# Antibody substitutions at the surface of phosphoribosyl-AMP cyclohydrolase

Target, phosphoribosyl-AMP cyclohydrolase from the Terrabacteria group: MTEILCPEDLRYGADGLLPAVVQEYDTREVLMLAWVDAEAVRRTLDTRKATYWSRSRGEYWVKGETSGHAQQVVRVSHDCDGDTVLYEVRQTGPACHTNTPSCFSDRRMDDHSAQ

Starting antibody Fv: VH: EVQLVESGGGLVQPGGSLRLSCAASGFELKKFFVNWVRQAPGKGLEWVGEILAERQGSTTHYAESVKGRFTISRDDSKNSLYLQMNSLKTEDTAVYYCARRGGIFDPETGTFIKTYPWGQGTTVTVSS VL: DIVMTQTPLSLSVTPGQPASISCKSSQSLLDDEDGISLNWVLQKPGQSPQRLIYEVSGRVSGVPDRFSGSGSGTDFTLKISRVEAEDVGVYYCMQTKDGWTFGQGTKLEIK

Predicted complex (target, then binder):
């Protein structure tokens, strides 16, 4: 597919949001998942600063504005259905508020006895 | 210019009712979480309740001290927030503020400005 | 309910000297996205409250850089590096994770 979709053309949920998967560009590690509307995606494309909607705070936020743990956006893609976006970023410092590189670090749920 | 202006305060007897208004300008109220906060004379700040953004279903939450007596609502056509206060008590005497969460996008800089506006307040006095 | 405890409740400071206010929450203020829901609010005499600090350390637009917030877990601090006459008022810490809860307030006076 060579066509680039406008943010308004993505398949948002009833609340006008869809998930953004965030991946470290150089290491390919999945860092976090957050939520975006069309405006958040547009601002991300325009500024190359990863921009999200906070469901808990009811506001937009730019990753790292207060912590300094910023995400410089290298590439934005959508999935096959257009209902999820992928932010490929270069992360400064830990991506997670728990001070881990990823919000998935050290949180395995798989049972070794069932493998 | 982003502004919040409260009105509707006044003197009311215990057991009475009063409706406060908060008119918003410069932004769409339904897109933000908005809160009522009050301050009794000579006292600190006390949260009264909130209404969430339309995107989150406009859900309301209340402090225990007012639950069942106060109701928060929003009129999108007037861009206004309301606090309906019933069964008023002398302890409800306070200045009532509305306050918004969130920032406003600045197209000149491409960033979100964190402003967190508060209204000027409206005074409610509950006494016989 | 999340309880916010401020110390001291009153502070008298010579102009140009630093001031420090502590705030302790009864539980963690980490939210599940990216932030710590701890804020500082100032109410100057005769005025509406105004938020100074959001997310522990972010300064609201127009707030001077002599104000700084820090902290982690349940312990937070607001510092004023050089107190000025215009800084007089009552300072509240405020959590916004589960409803809003304010500390008792700290009255800052110039000595």

The site centres on target residues W53 to K63, where aromatic W53, Y60 and W61 mix with charged R57, E59 and K63. Also within reach are D15, L17, D37, R43, T66 and H97.

Antibody residues carry H: (heavy chain) or L: (light chain), target residues have no prefix, and numbering is sequential along each chain. All structures and outcomes come from comparing computer predictions, not from measurements.

## Mutant 1

Q: What does H:R101->Y in CDR-H3 do?

A: It is predicted to be damaging. The arginine rests against R57, whereas the tyrosine mutant cannot be placed reliably, leaving the cause uncertain. The starting design stays.

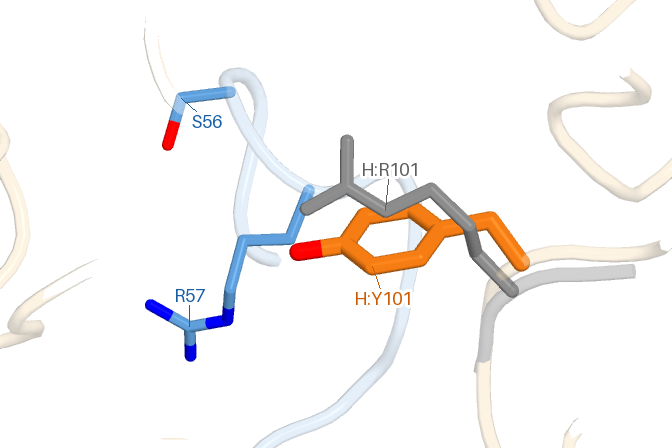
H:R101->Y near S56 and R57, with the old side chain gray, the new one orange and target residues blue. Each close-up shows one of several predicted models, with close polar atoms joined by dashes; the text goes by what most predictions agree on, which may be fewer bonds.

## Mutant 2

Q: How does H:F33->W/H:R55->P, in CDR-H1 and CDR-H2, fare?

A: The pair is predicted to be severely damaging. H:F33 lies against S56, R57 and G58. H:R55 forms a salt bridge with D37, hydrogen-bonds to the D15 backbone and touches L17 and W53. Tryptophan adds bulk and proline cannot make those polar bonds, but the mutant has no dependable pose and neither substitution can be singled out.

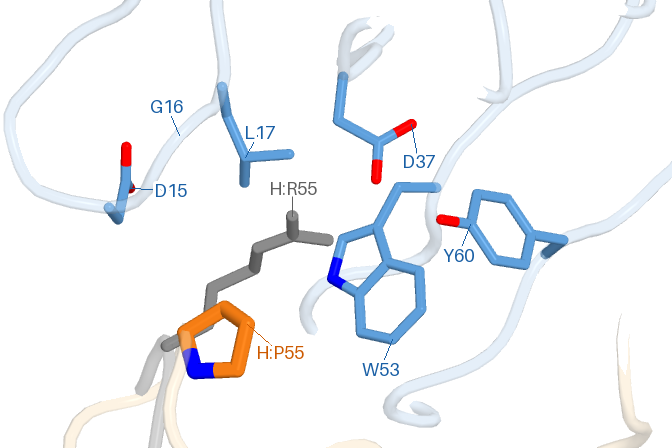
H:R55->P, overlaid on the earlier pose, with D15, L17, D37 and W53.

## Mutant 3

Q: What follows from H:K114->H/L:G35->N, in CDR-H3 and CDR-L1?

A: Together they are predicted to be advantageous, and both are carried forward. The lysine's bonds to E59 and the Y60 backbone give way to a histidine hydrogen bond with E65. L:N35 meets R57, where glycine has no steady contact. Nearby, L:E33 trades hydrogen bonds with R55 and S56 for a salt bridge to R57 and contact with W61. Either substitution could account for the gain.

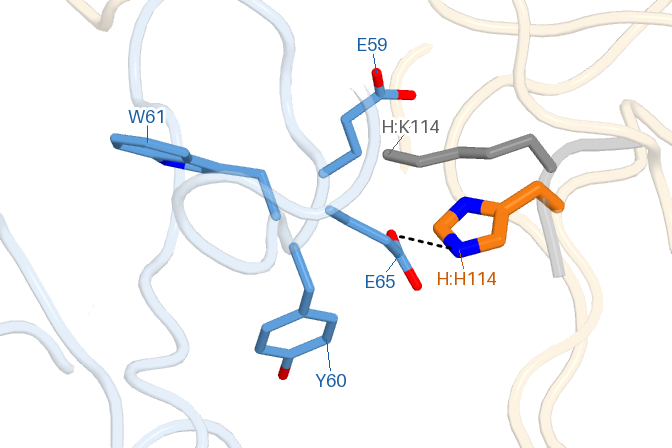
H:K114->H with E59, Y60, W61 and E65.

## Mutant 4

Q: What is the effect of H:R55->P/H:R101->W?

A: This combination is predicted to be strongly damaging. In the best design so far, H:R101 pairs with E59 and hydrogen-bonds to the R57 backbone, while H:R55 pairs with D37. No convincing complex emerges, plausibly because two acidic target residues lose their positive partners at once.

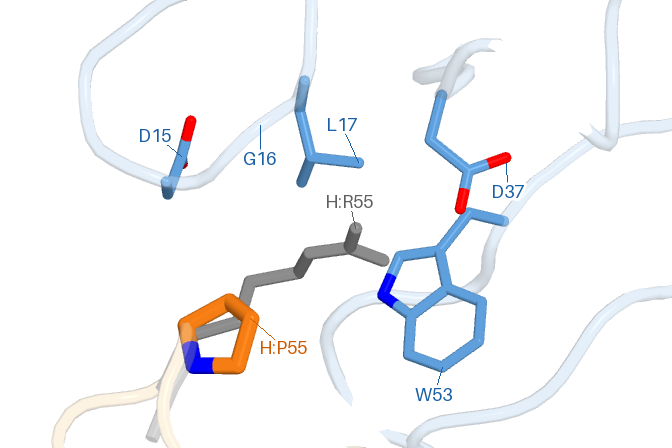
H:R55->P, superimposed on the earlier pose, beside D15, L17, D37 and W53.

## Mutant 5

Q: How does the design respond to L:D34->G in CDR-L1?

A: Glycine is predicted to be tolerated, with essentially no change, and is not kept. The aspartate forms a salt bridge with K63 and leans on H97, while glycine only grazes H97. That salt bridge therefore seems dispensable.

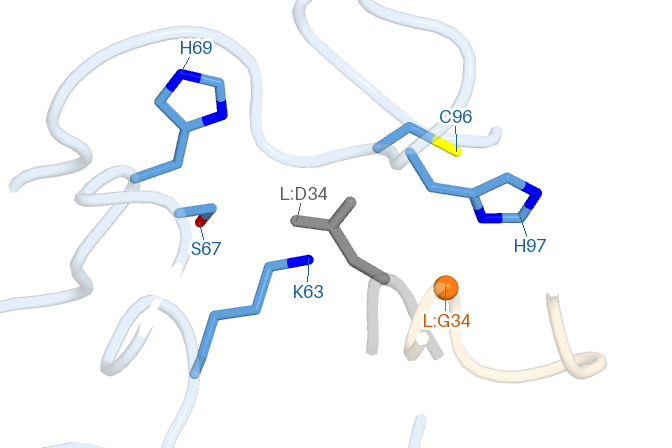
L:D34->G with K63, S67, H69 and H97.

## Mutant 6

Q: What happens with H:G102->H in CDR-H3?

A: The substitution is predicted to be highly damaging. Glycine hydrogen-bonds to E59 through its backbone, and with histidine the antibody's placement becomes uncertain. Such a close backbone approach may leave no room for a ring.

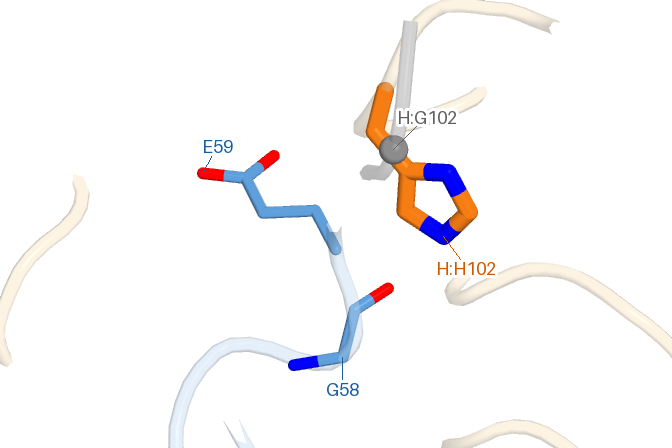
H:G102->H beside G58 and E59.

## Mutant 7

Q: What does L:E55->V in CDR-L2 bring?

A: Valine here is predicted to be severely damaging. Glutamate touches T66 and hydrogen-bonds to it, but the mutant yields no trustworthy pose. A short, nonpolar side chain cannot supply that bond or the negative charge, which may explain the loss.

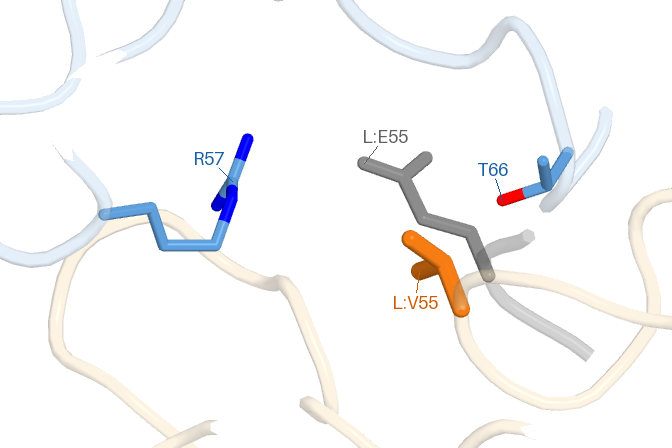
L:E55->V with R57 and T66.

## Mutant 8

Q: How does H:F112->W in CDR-H3 compare with the best design so far?

A: It is predicted to be advantageous and is adopted. At this stage phenylalanine only brushes R43, whereas tryptophan settles against Y60, suggesting a better hydrophobic fit. Elsewhere, the L:D32 backbone gains a hydrogen bond to H97, L:L30 loses touch with H97, and L:E55 comes near the like-charged E59.

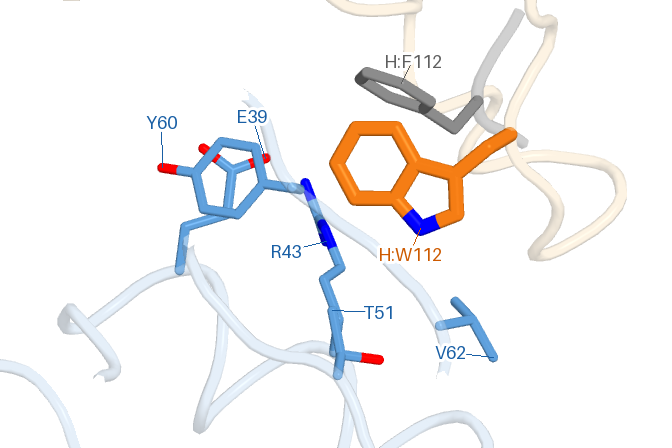
H:F112->W among R43, T51, Y60 and V62.

## Mutant 9

Q: What results from H:R55->H?

A: Histidine is predicted to be damaging, so arginine stays. The ring keeps contact with D15, L17 and W53 and adds a hydrogen bond to W53. However, the D37 salt bridge and the bond to the D15 backbone disappear, so this patch appears to reward arginine's reach and charge.

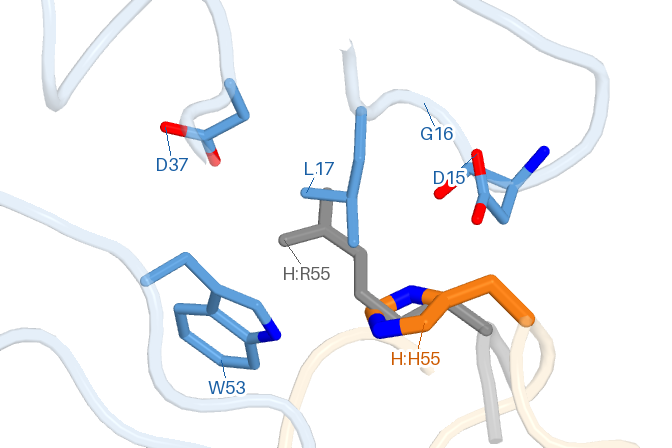
H:R55->H with D15, L17, D37 and W53.

## Mutant 10

Q: Where does H:W112->F/L:L30->H, in CDR-H3 and CDR-L1, lead?

A: To a mutant in which the pair is predicted to be damaging. Phenylalanine touches R43 instead of Y60, and neither leucine nor histidine at L:30 holds a steady contact here. Undoing the gain of mutant 8 is the likely cause, though a contribution from L:H30 cannot be excluded.

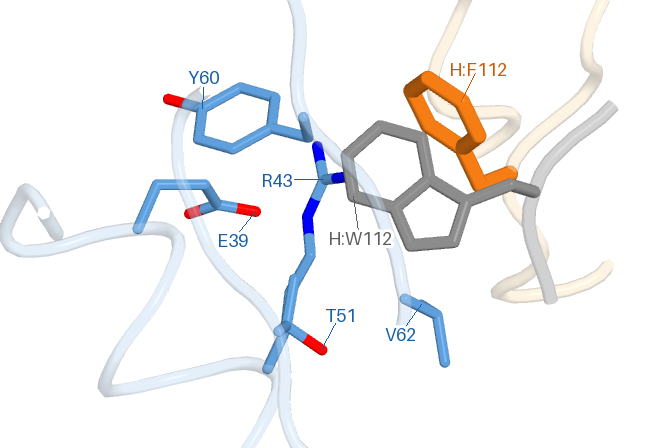
H:W112->F among R43, T51, Y60 and V62.

## Mutant 11

Q: What does L:E33->Y in CDR-L1 do?

A: This exchange is predicted to be strongly damaging. Glutamate hydrogen-bonds to S54, lies against W61 and pairs with R57. Tyrosine is neutral and bulkier, so it probably fits this polar niche poorly, although no reliable structure shows how.

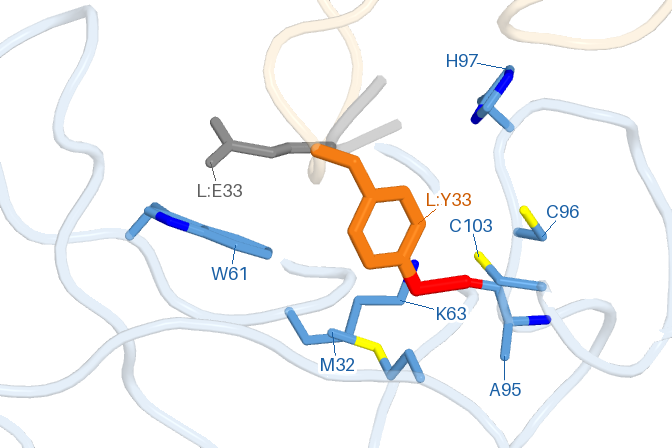
L:E33->Y with W61, K63, C96 and H97.

## Mutant 12

Q: And H:F33->T/L:E33->Y together?

A: They too are predicted to be strongly damaging, and the pose is again unresolved. Besides losing the glutamate's contacts, the antibody gives up the ring that covers S56, R57 and G58. Since the tyrosine alone causes a large drop, this says little about threonine.

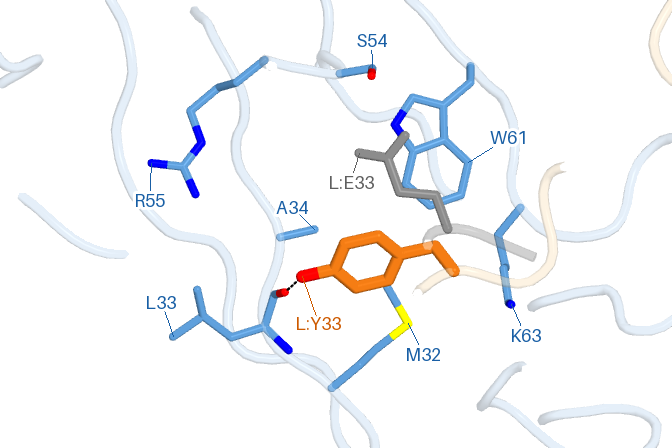
L:E33->Y with S54, R55, W61 and K63.

## Mutant 13

Q: How does H:R101->D turn out?

A: Reversing the charge is predicted to be severely damaging. Arginine engages R57 and E59, while the aspartate mutant has no credible placement. A short acid cannot replace the salt bridge and might repel E59.

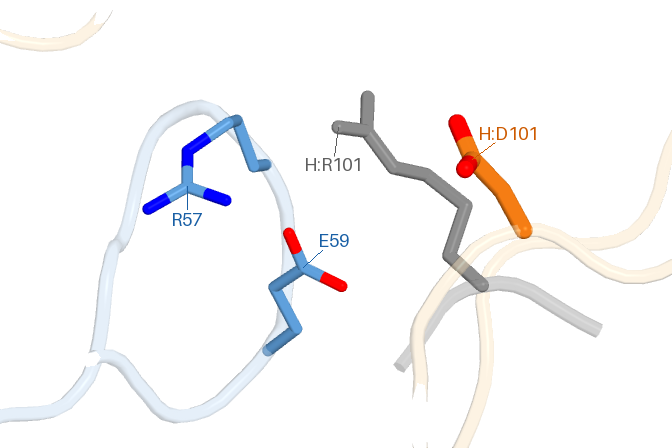
H:R101->D beside R57 and E59.

## Mutant 14

Q: What is the effect of L:D34->L?

A: Leucine is predicted to be highly damaging. Aspartate contacts K63 and H97, and the mutant's position is uncertain. Glycine also drops the K63 salt bridge yet is tolerated, so leucine's nonpolar bulk or its influence on loop shape is the likelier problem.

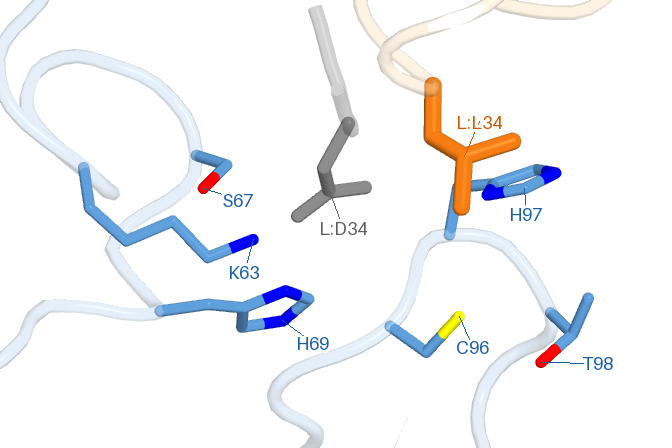
L:D34->L, overlaid on the earlier pose, near K63, S67, H69 and H97.

## Mutant 15

Q: What happens with H:W112->L?

A: The substitution is predicted to be advantageous and is kept. Leucine preserves the contact with Y60, while H:F105 in the same loop gains contacts with E39, T51 and Y60. The smaller side chain may let that phenylalanine settle closer to the target.

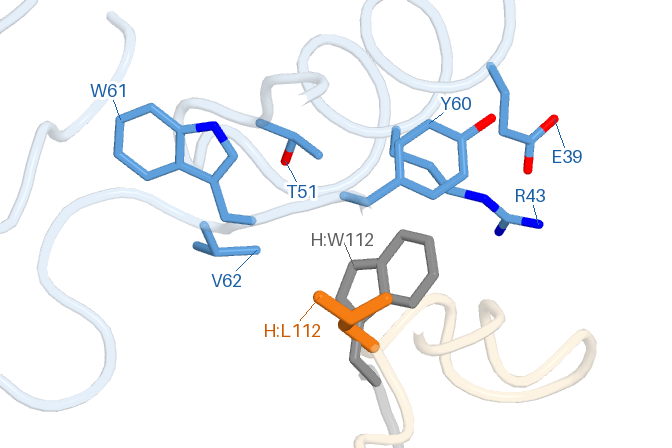
H:W112->L among E39, R43, T51 and Y60.

## What this target wants

The best design overall carries H:F112->L/H:K114->H/L:G35->N. It is predicted to be far better than the start, with moderate confidence in the modelled interface.

Final sequence: VH: EVQLVESGGGLVQPGGSLRLSCAASGFELKKFFVNWVRQAPGKGLEWVGEILAERQGSTTHYAESVKGRFTISRDDSKNSLYLQMNSLKTEDTAVYYCARRGGIFDPETGTLIHTYPWGQGTTVTVSS VL: DIVMTQTPLSLSVTPGQPASISCKSSQSLLDDEDNISLNWVLQKPGQSPQRLIYEVSGRVSGVPDRFSGSGSGTDFTLKISRVEAEDVGVYYCMQTKDGWTFGQGTKLEIK

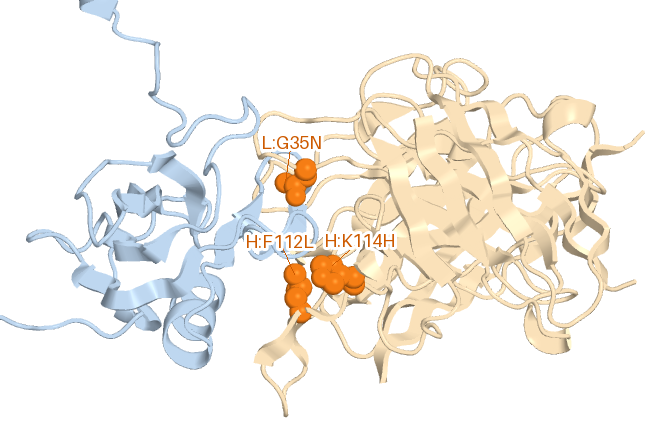
The final complex, with the target pale blue, the binder pale orange and side chains that differ from the start as orange spheres.

The predictions favor long, positive side chains facing the target's acids: H:R55 at D37 and H:R101 at E59. On the light chain they favor acids around R57, particularly L:E33, which also bonds to S54, and L:E55, which also bonds to T66.

Beside Y60, they prefer leucine at H:112, accompanied by the ring of H:F105, over tryptophan, and tryptophan over phenylalanine. The polar H:H114 and L:N35 are favored as a pair. H:F33 covers S56 to G58, though it is never varied alone.

The predictions argue against removing or reversing the charges at H:55, H:101, L:33 and L:55. They also disfavor a bulky ring in place of H:G102, and leucine at L:34, where aspartate and glycine serve about equally well.